# Fitting a nanobody to a phage tail assembly protein

A helical glutamate stands out on this site of an archaeal phage tail assembly protein: three CDR2 side chains of the starting nanobody gather against it, while a CDR3 arginine pairs with its charge.

Target sequence: MGSLERFLGKSKEIVIDGDKITLQPLKVKEMAEFNIKEPTPEQENALVKAMINLSIFGTSDKEIDELPLSVALQLIEEISKFNGFTDERVTKITEALRKRKSGK

Starting nanobody: DVQLVESGGGLVQPGGSLRLSCAASGDLSTFNTAGWYRQAPGKQRELVATIFTSGLPNYADSVKGRFTISRDNAKNTVYLQMNSLRPEDTAVYYCNARRKTESGDTDEYWGQGTLVTVSS

The predicted pose of the binder on its target:
């Protein structure tokens, strides 16, 4: 890593419903593995869970599946802001999440 | 420490199928990502497929539609089902697993590889 090492490992603390949560940044390598063309609804849901799992240490699929929708949406917004996602990208992710929680 | 042990490689005719297995000595569910890479003689190691704990797969274009990655957490095993095999799939296949630590660093582990030869 050498000359870029100073950019590694910066976390961020956020607060959701009074609880502190530490976010770890998503890495370029991890984001490259999110690149799915025309994802199915199942793949989109798995992407959302991967974003949360990679950002918050020690989470499991079961924990994420049991989150209230409002909390899951807040987490995705905070993760997206932390990682510099565009507003358009955030909107697509949150709409996919709303469809799965309500329409499946 | 986690050890990854591949199995299922061998000689197969073009058009055939093979299933690779990667057994982890530790709890595979602690890894955010597991996957398969391959290296043909004289070439660089390349990604074949990855799968997140969420079940989200990612495939190299060259194998998409022919290969399927899956994981079985109860058995601590990652699988690669390889169908419609071609001579250009000939390579040593390596299992890989990665996890983020609490500090945000990434631990990465590799198996020793299993040889797949596709030839008449």
């Amino acid at each position: 890593m050498g000359s870029l090492e100073r950019f590694l490992g910066k976390s961020k603390e956020i607060v959701i419903d009074g609880d502190k949560i530490t976010l770890q940044p998503l890495k370029v390598k991890e984001m490259a593995e999110f690149n799915i063309k025309e994802p199915t609804p199942e793949q989109e849901n798995a992407l959302v869970k991967a974003m949360i799992n990679l950002s918050i240490f020690g989470t499991s699929d079961k924990e994420i599946d049991e989150l209230p929708l409002s909390v899951a949406l807040q987490l995705i917004e905070e993760i997206s802001k932390f990682n510099g996602f565009t507003d358009e990208r955030v909107t697509k992710i949150t709409e996919a999440l709303r469809k799965r929680k309500s329409g499946k | 420490d986690v050890q990854l042990v591949e199995s299922g490689g061998g000689l197969v005719q073009p058009g055939g199928s093979l299933r690779l297995s990667c057994a982890a000595s530790g709890d595979l569910s602690t890894f955010n990502t597991a996957g398969w890479y391959r290296q043909a003689p004289g070439k660089q190691r390349e990604l074949v497929a990855t799968i997140f704990t969420s079940g989200l797969p990612n495939y190299a274009d060259s194998v998409k539609g022919r290969f399927t990655i899956s994981r079985d957490n109860a058995k601590n095993t990652v699988y690669l089902q390889m169908n419609s095999l071609r001579p250009e799939d000939t390579a040593v296949y390596y299992c890989n697993a990665r996890r983020k630590t609490e500090s945000g660093d990434t631990d990465e582990y590799w198996g020793q590889g299993t040889l797949v030869t596709v030839s008449s």

That glutamate is target E33. CDR2 also covers a hydrophobic patch around target F34, A50 and L54, and CDR3 runs along target Q24 to E30. Numbering is sequential along each chain and follows no antibody scheme. All structures and binding outcomes here are predictions, with no measurements behind them. Each trial modifies the reference, the best design so far.

## 1. P57M

Carrying P57M, the nanobody is predicted to bind more strongly than the starting design. Both proline and methionine only graze target I36, but neighbouring binder L56 gains a contact with target F34. Removing proline may let CDR2 settle against the hydrophobic patch. The mutation is kept.

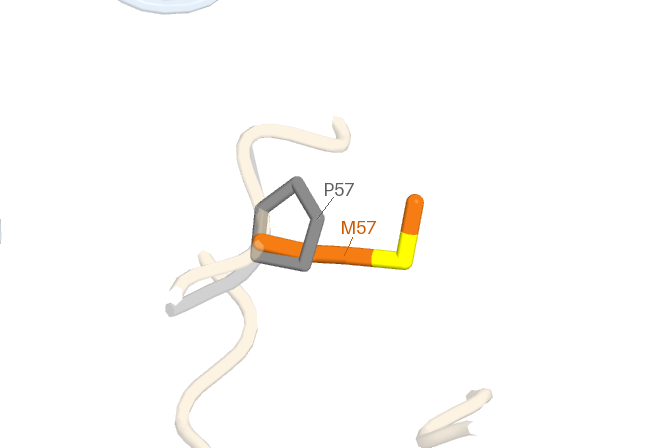
P57M, with no target residue near enough to draw; close-ups show the old side chain in gray, the new in orange and target residues in blue. Throughout, dashed lines are the polar contacts of just the one model drawn; a bond that most other predictions lack is treated as absent in the text.

## 2. N32G/T53V/S54D/N58S

With N32G/T53V/S54D/N58S, the prediction is far weaker binding, and the set is dropped. In the reference, binder N32 and T53 hydrogen-bond to target N53, binder S54 bonds to the backbone of target A46, and binder N58 rests on target E33. The variant cannot be placed reliably. Losing several polar contacts is a plausible cause, though no single mutation can be blamed.

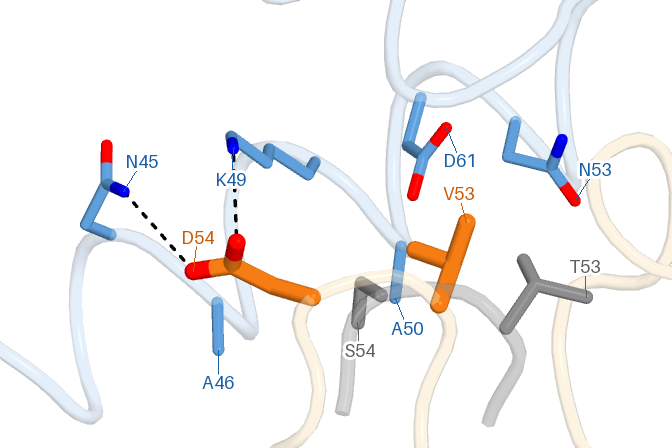
S54D and T53V beside target A46, K49, A50 and N53.

## 3. K100R

Predicted affinity for K100R is an improvement over the reference. Arginine preserves lysine's salt bridge to target E30 and its hydrogen bonds to the backbone of target P25 and L54, and adds packing against target K27 and L54. Its broad guanidinium group probably fills this polar niche more fully. R100 is carried forward.

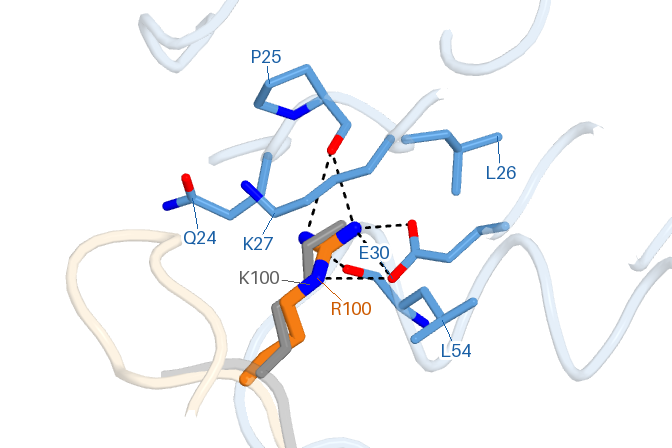
K100R among target P25, K27, E30 and L54.

## 4. S103D

If S103D is made, binding is expected to be comparable. Serine in this CDR3 position brushes target Q24, and aspartate only skims target G9 and Q24, so the new charge seems to find no partner. The reference stands.

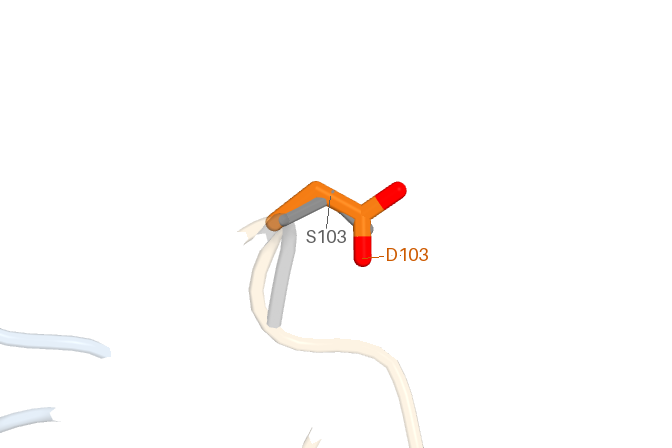
S103D, with no target residue close enough to show.

## 5. S54L

The S54L variant, set against the reference, is modelled as a far weaker binder and is discarded. Serine sits against target A46, K49 and A50, hydrogen-bonding to the A46 backbone. Leucine loses that bond and lies against target K49, N53 and D61, while binder T50 and N58 come off target E33. Its bulk may push CDR2 out of position.

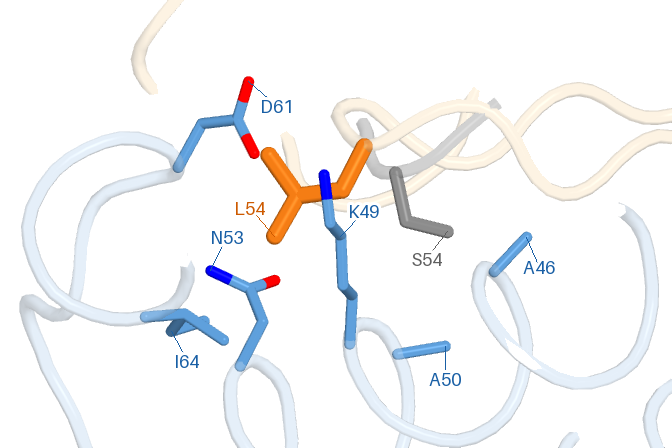
S54L with target A46, K49, A50, N53 and D61.

## 6. E102D

Carrying E102D, the nanobody is predicted to bind much like the reference, which is retained. Either acidic side chain leans on target F57, so the shorter reach appears sufficient. The hydrogen bond from binder T53 to target N53 disappears at no evident cost.

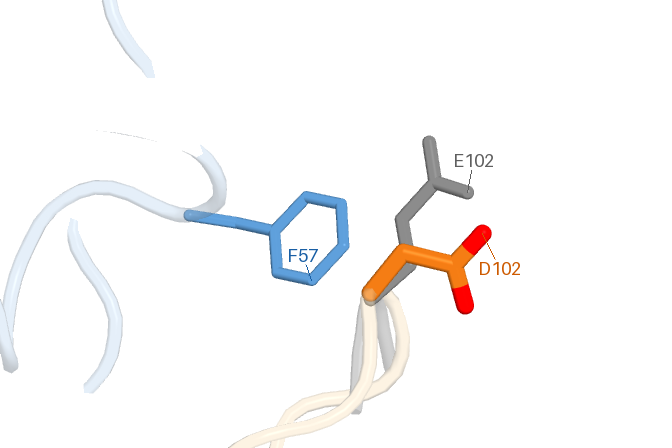
E102D next to target F57.

## 7. T33I/A34L/T53S/N58S

For T33I/A34L/T53S/N58S, computed binding comes out about the same. In CDR1, I33 reaches target E30 and L54, whereas threonine only grazed target E33; position 34 makes no lasting contact either way. In CDR2, S53 keeps the bond to target N53, and S58 trades packing on target E33 for a bond to its backbone. Binder L47 also meets target E33. The extra contacts bring no net gain, and the set is not kept.

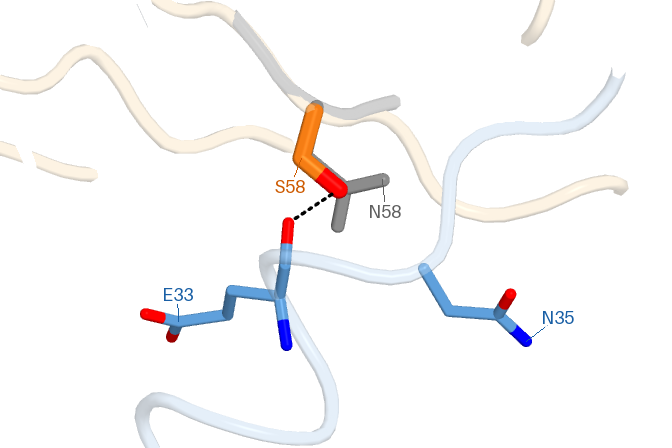
N58S near target E33 and N35.

## 8. R98L

Predicted affinity for R98L declines from the reference. Arginine lies against target K29, despite their like charges, and forms a salt bridge with target E33. Leucine holds no stable contact, and the bridge from binder E108 to target K29 goes too. The charge pairing apparently outweighs the repulsion, and R98 stays.

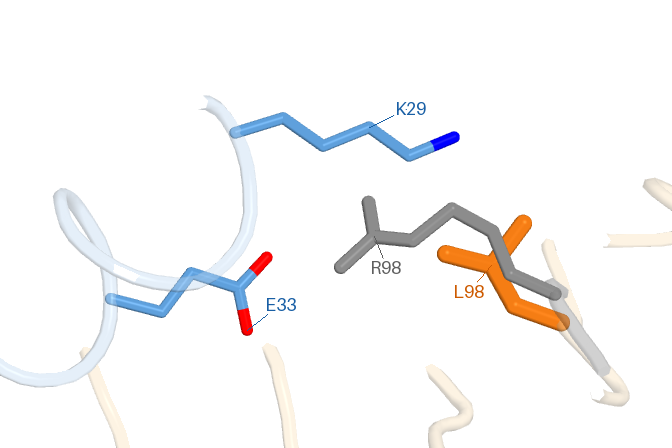
R98L with target K29 and E33.

## 9. T30S

If T30S is made, the model suggests comparable binding. Neither side chain at this CDR1 position engages the target steadily, so the lost methyl group presumably matters little. The reference is unchanged.

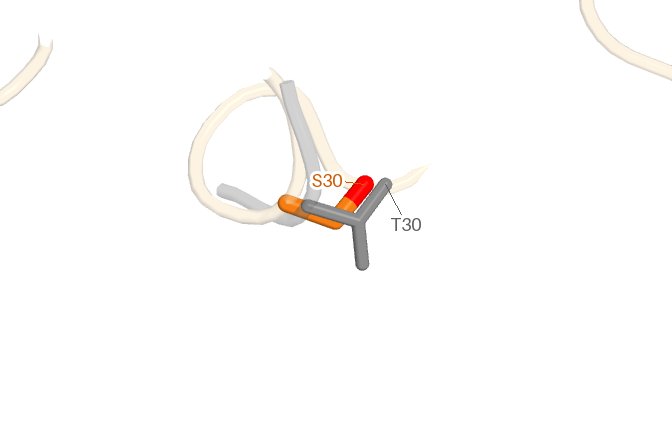
T30S, with no target residue within drawing distance.

## 10. T101L

Set against the reference, T101L is an equivalent binder by prediction and is not adopted. Leucine, like threonine, only brushes target F57, so the added hydrophobic surface seems to go unused. Binder T53 again loses its bond to target N53.

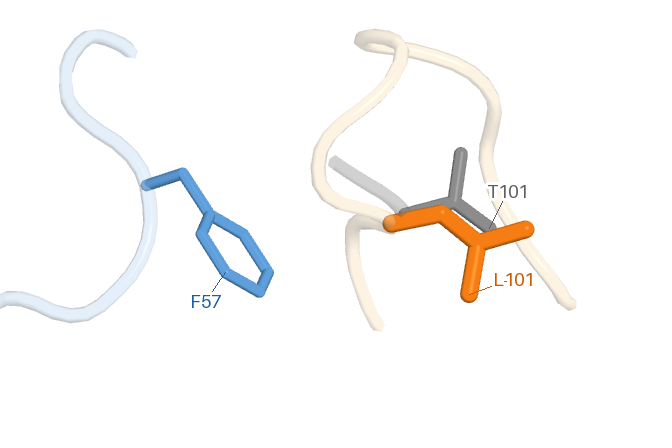
T101L beside target F57.

## 11. S54T

Carrying S54T, the nanobody is expected to bind no differently. Threonine retains the hydrogen bond to the backbone of target A46 and fits against target K49, A50 and N53, while a few contacts elsewhere come and go. Taken with S54L, this suggests that a small hydroxyl-bearing side chain suits this spot on the helix. S54 remains.

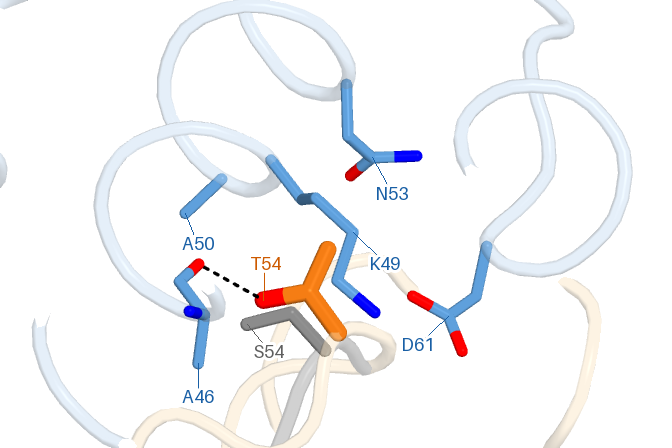
S54T against target A46, K49, A50 and N53.

## 12. S103N

With S103N, the prediction is about the same binding, and serine is retained. Serine's glancing contact with target Q24 becomes an equally light touch on target G9 and Q24. As with aspartate, the position appears peripheral.

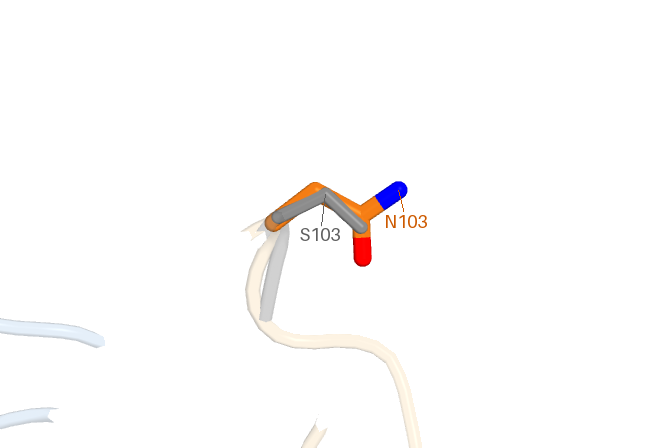
S103N, with no target residue near enough to appear.

## 13. R98Y

Computed affinity for R98Y falls below the reference. Tyrosine still rests on target K29 and adds packing and a hydrogen bond to target E30, but cannot form the salt bridge to target E33. Binder R100 also loses its hold on target L54. Both uncharged replacements do worse, which points to a role for the positive charge, and arginine stays.

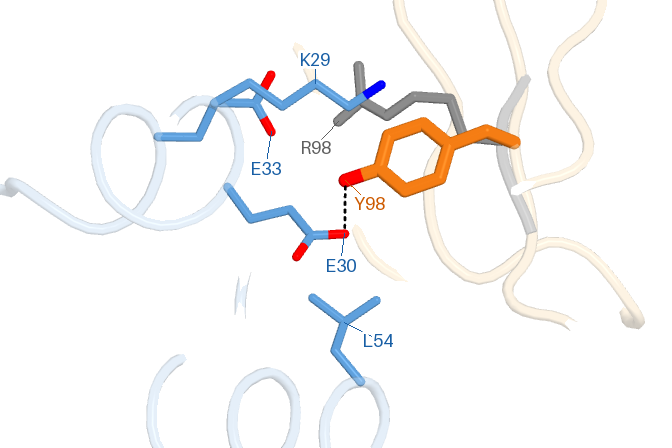
R98Y among target K29, E30, E33 and L54.

## 14. T53S/N58S/R99Q/D105L

If T53S/N58S/R99Q/D105L is made, binding is predicted to be better, and this becomes the reference. Binder S53 maintains the bond to target N53, while S58 keeps the packing on target E33 and adds a bond to its backbone. Neither arginine nor glutamine at binder position 99 has a steady partner. Binder L105 reaches target L8, where aspartate only skimmed target K27. Elsewhere, binder L47 and T50 gain contacts with target E33, and binder R100 bonds to target Q24.

The leucine pairing is a tempting explanation, since both serines also appeared in the neutral trial 7. The accompanying mutations differ, however, so the credit belongs to the whole set.

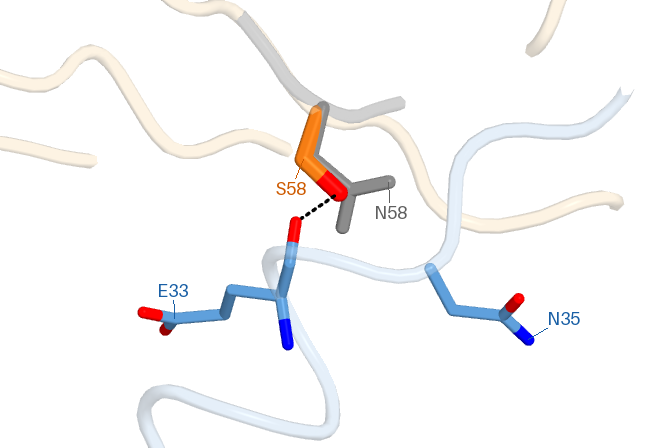
N58S with target E33 and N35.

## 15. N32G/F52M/R100L/G104I

The N32G/F52M/R100L/G104I variant is modelled as far weaker than the reference and is dropped. It yields no trustworthy bound structure, so only the old contacts can guide us. Binder N32 bonded to target N53, F52 covered the hydrophobic patch, R100 paired with target E30, and the G104 backbone bonded to target K27. All three loops change together, and their contributions cannot be separated.

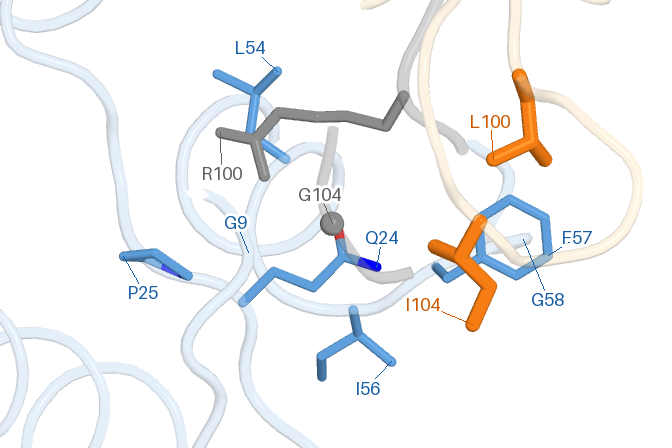
R100L and G104I laid onto the earlier design's pose, with target G9, Q24, P25, L54 and F57.

## 16. F52V

Carrying F52V, the nanobody is predicted to bind more weakly. Phenylalanine spans target E33, F34, A50 and L54, whereas valine reaches only A50. Binder L47 and T50 also each lose a contact with target E33. Valine is hydrophobic but probably too small to cover the patch, and F52 is retained.

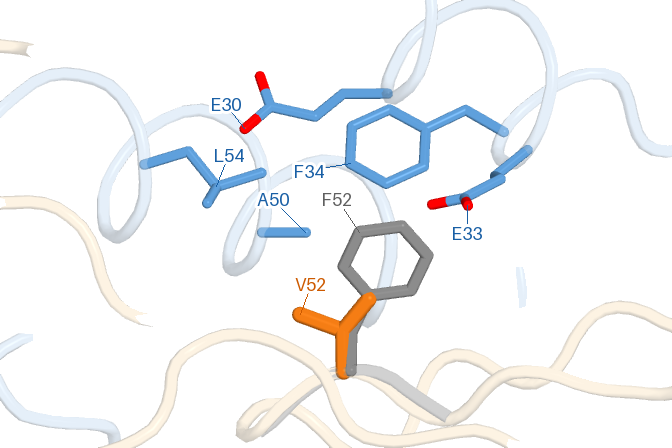
F52V facing target E33, F34, A50 and L54.

## What this target wants

The best design is that of trial 14, which carries T53S/P57M/N58S/R99Q/K100R/D105L and is predicted to bind far better than the start.

Final nanobody: DVQLVESGGGLVQPGGSLRLSCAASGDLSTFNTAGWYRQAPGKQRELVATIFSSGLMSYADSVKGRFTISRDNAKNTVYLQMNSLRPEDTAVYYCNARQRTESGLTDEYWGQGTLVTVSS

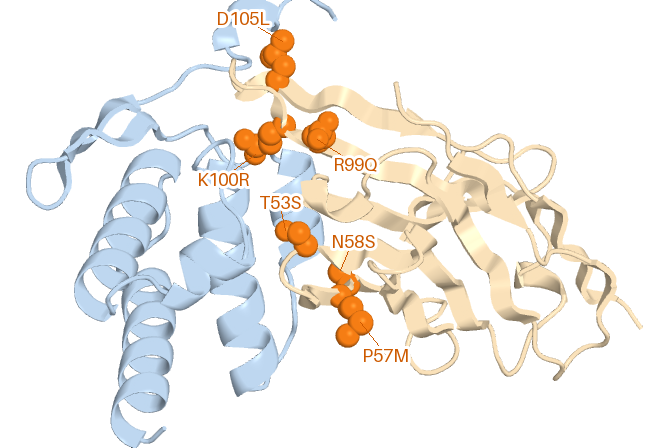
The final complex, with the target pale blue, the binder pale orange and side chains that differ from the start as orange spheres.

In CDR2, the predictions favor a large aromatic residue at 52, a small hydroxyl-bearing one at 54, and methionine over proline at 57, beside the hydrophobic contacts of binder L56. In CDR3, they favor arginines at 98 and 100, paired with target E33 and E30 respectively. Binder S53, S58, Q99 and L105 are supported only as a group, and the single mutations tried at 30 and 101 to 103 make little difference.

The predictions argue against a bulky residue at binder position 54, a small one at 52 or an uncharged one at 98, and against removing several hydrogen-bonding side chains from the interface at once.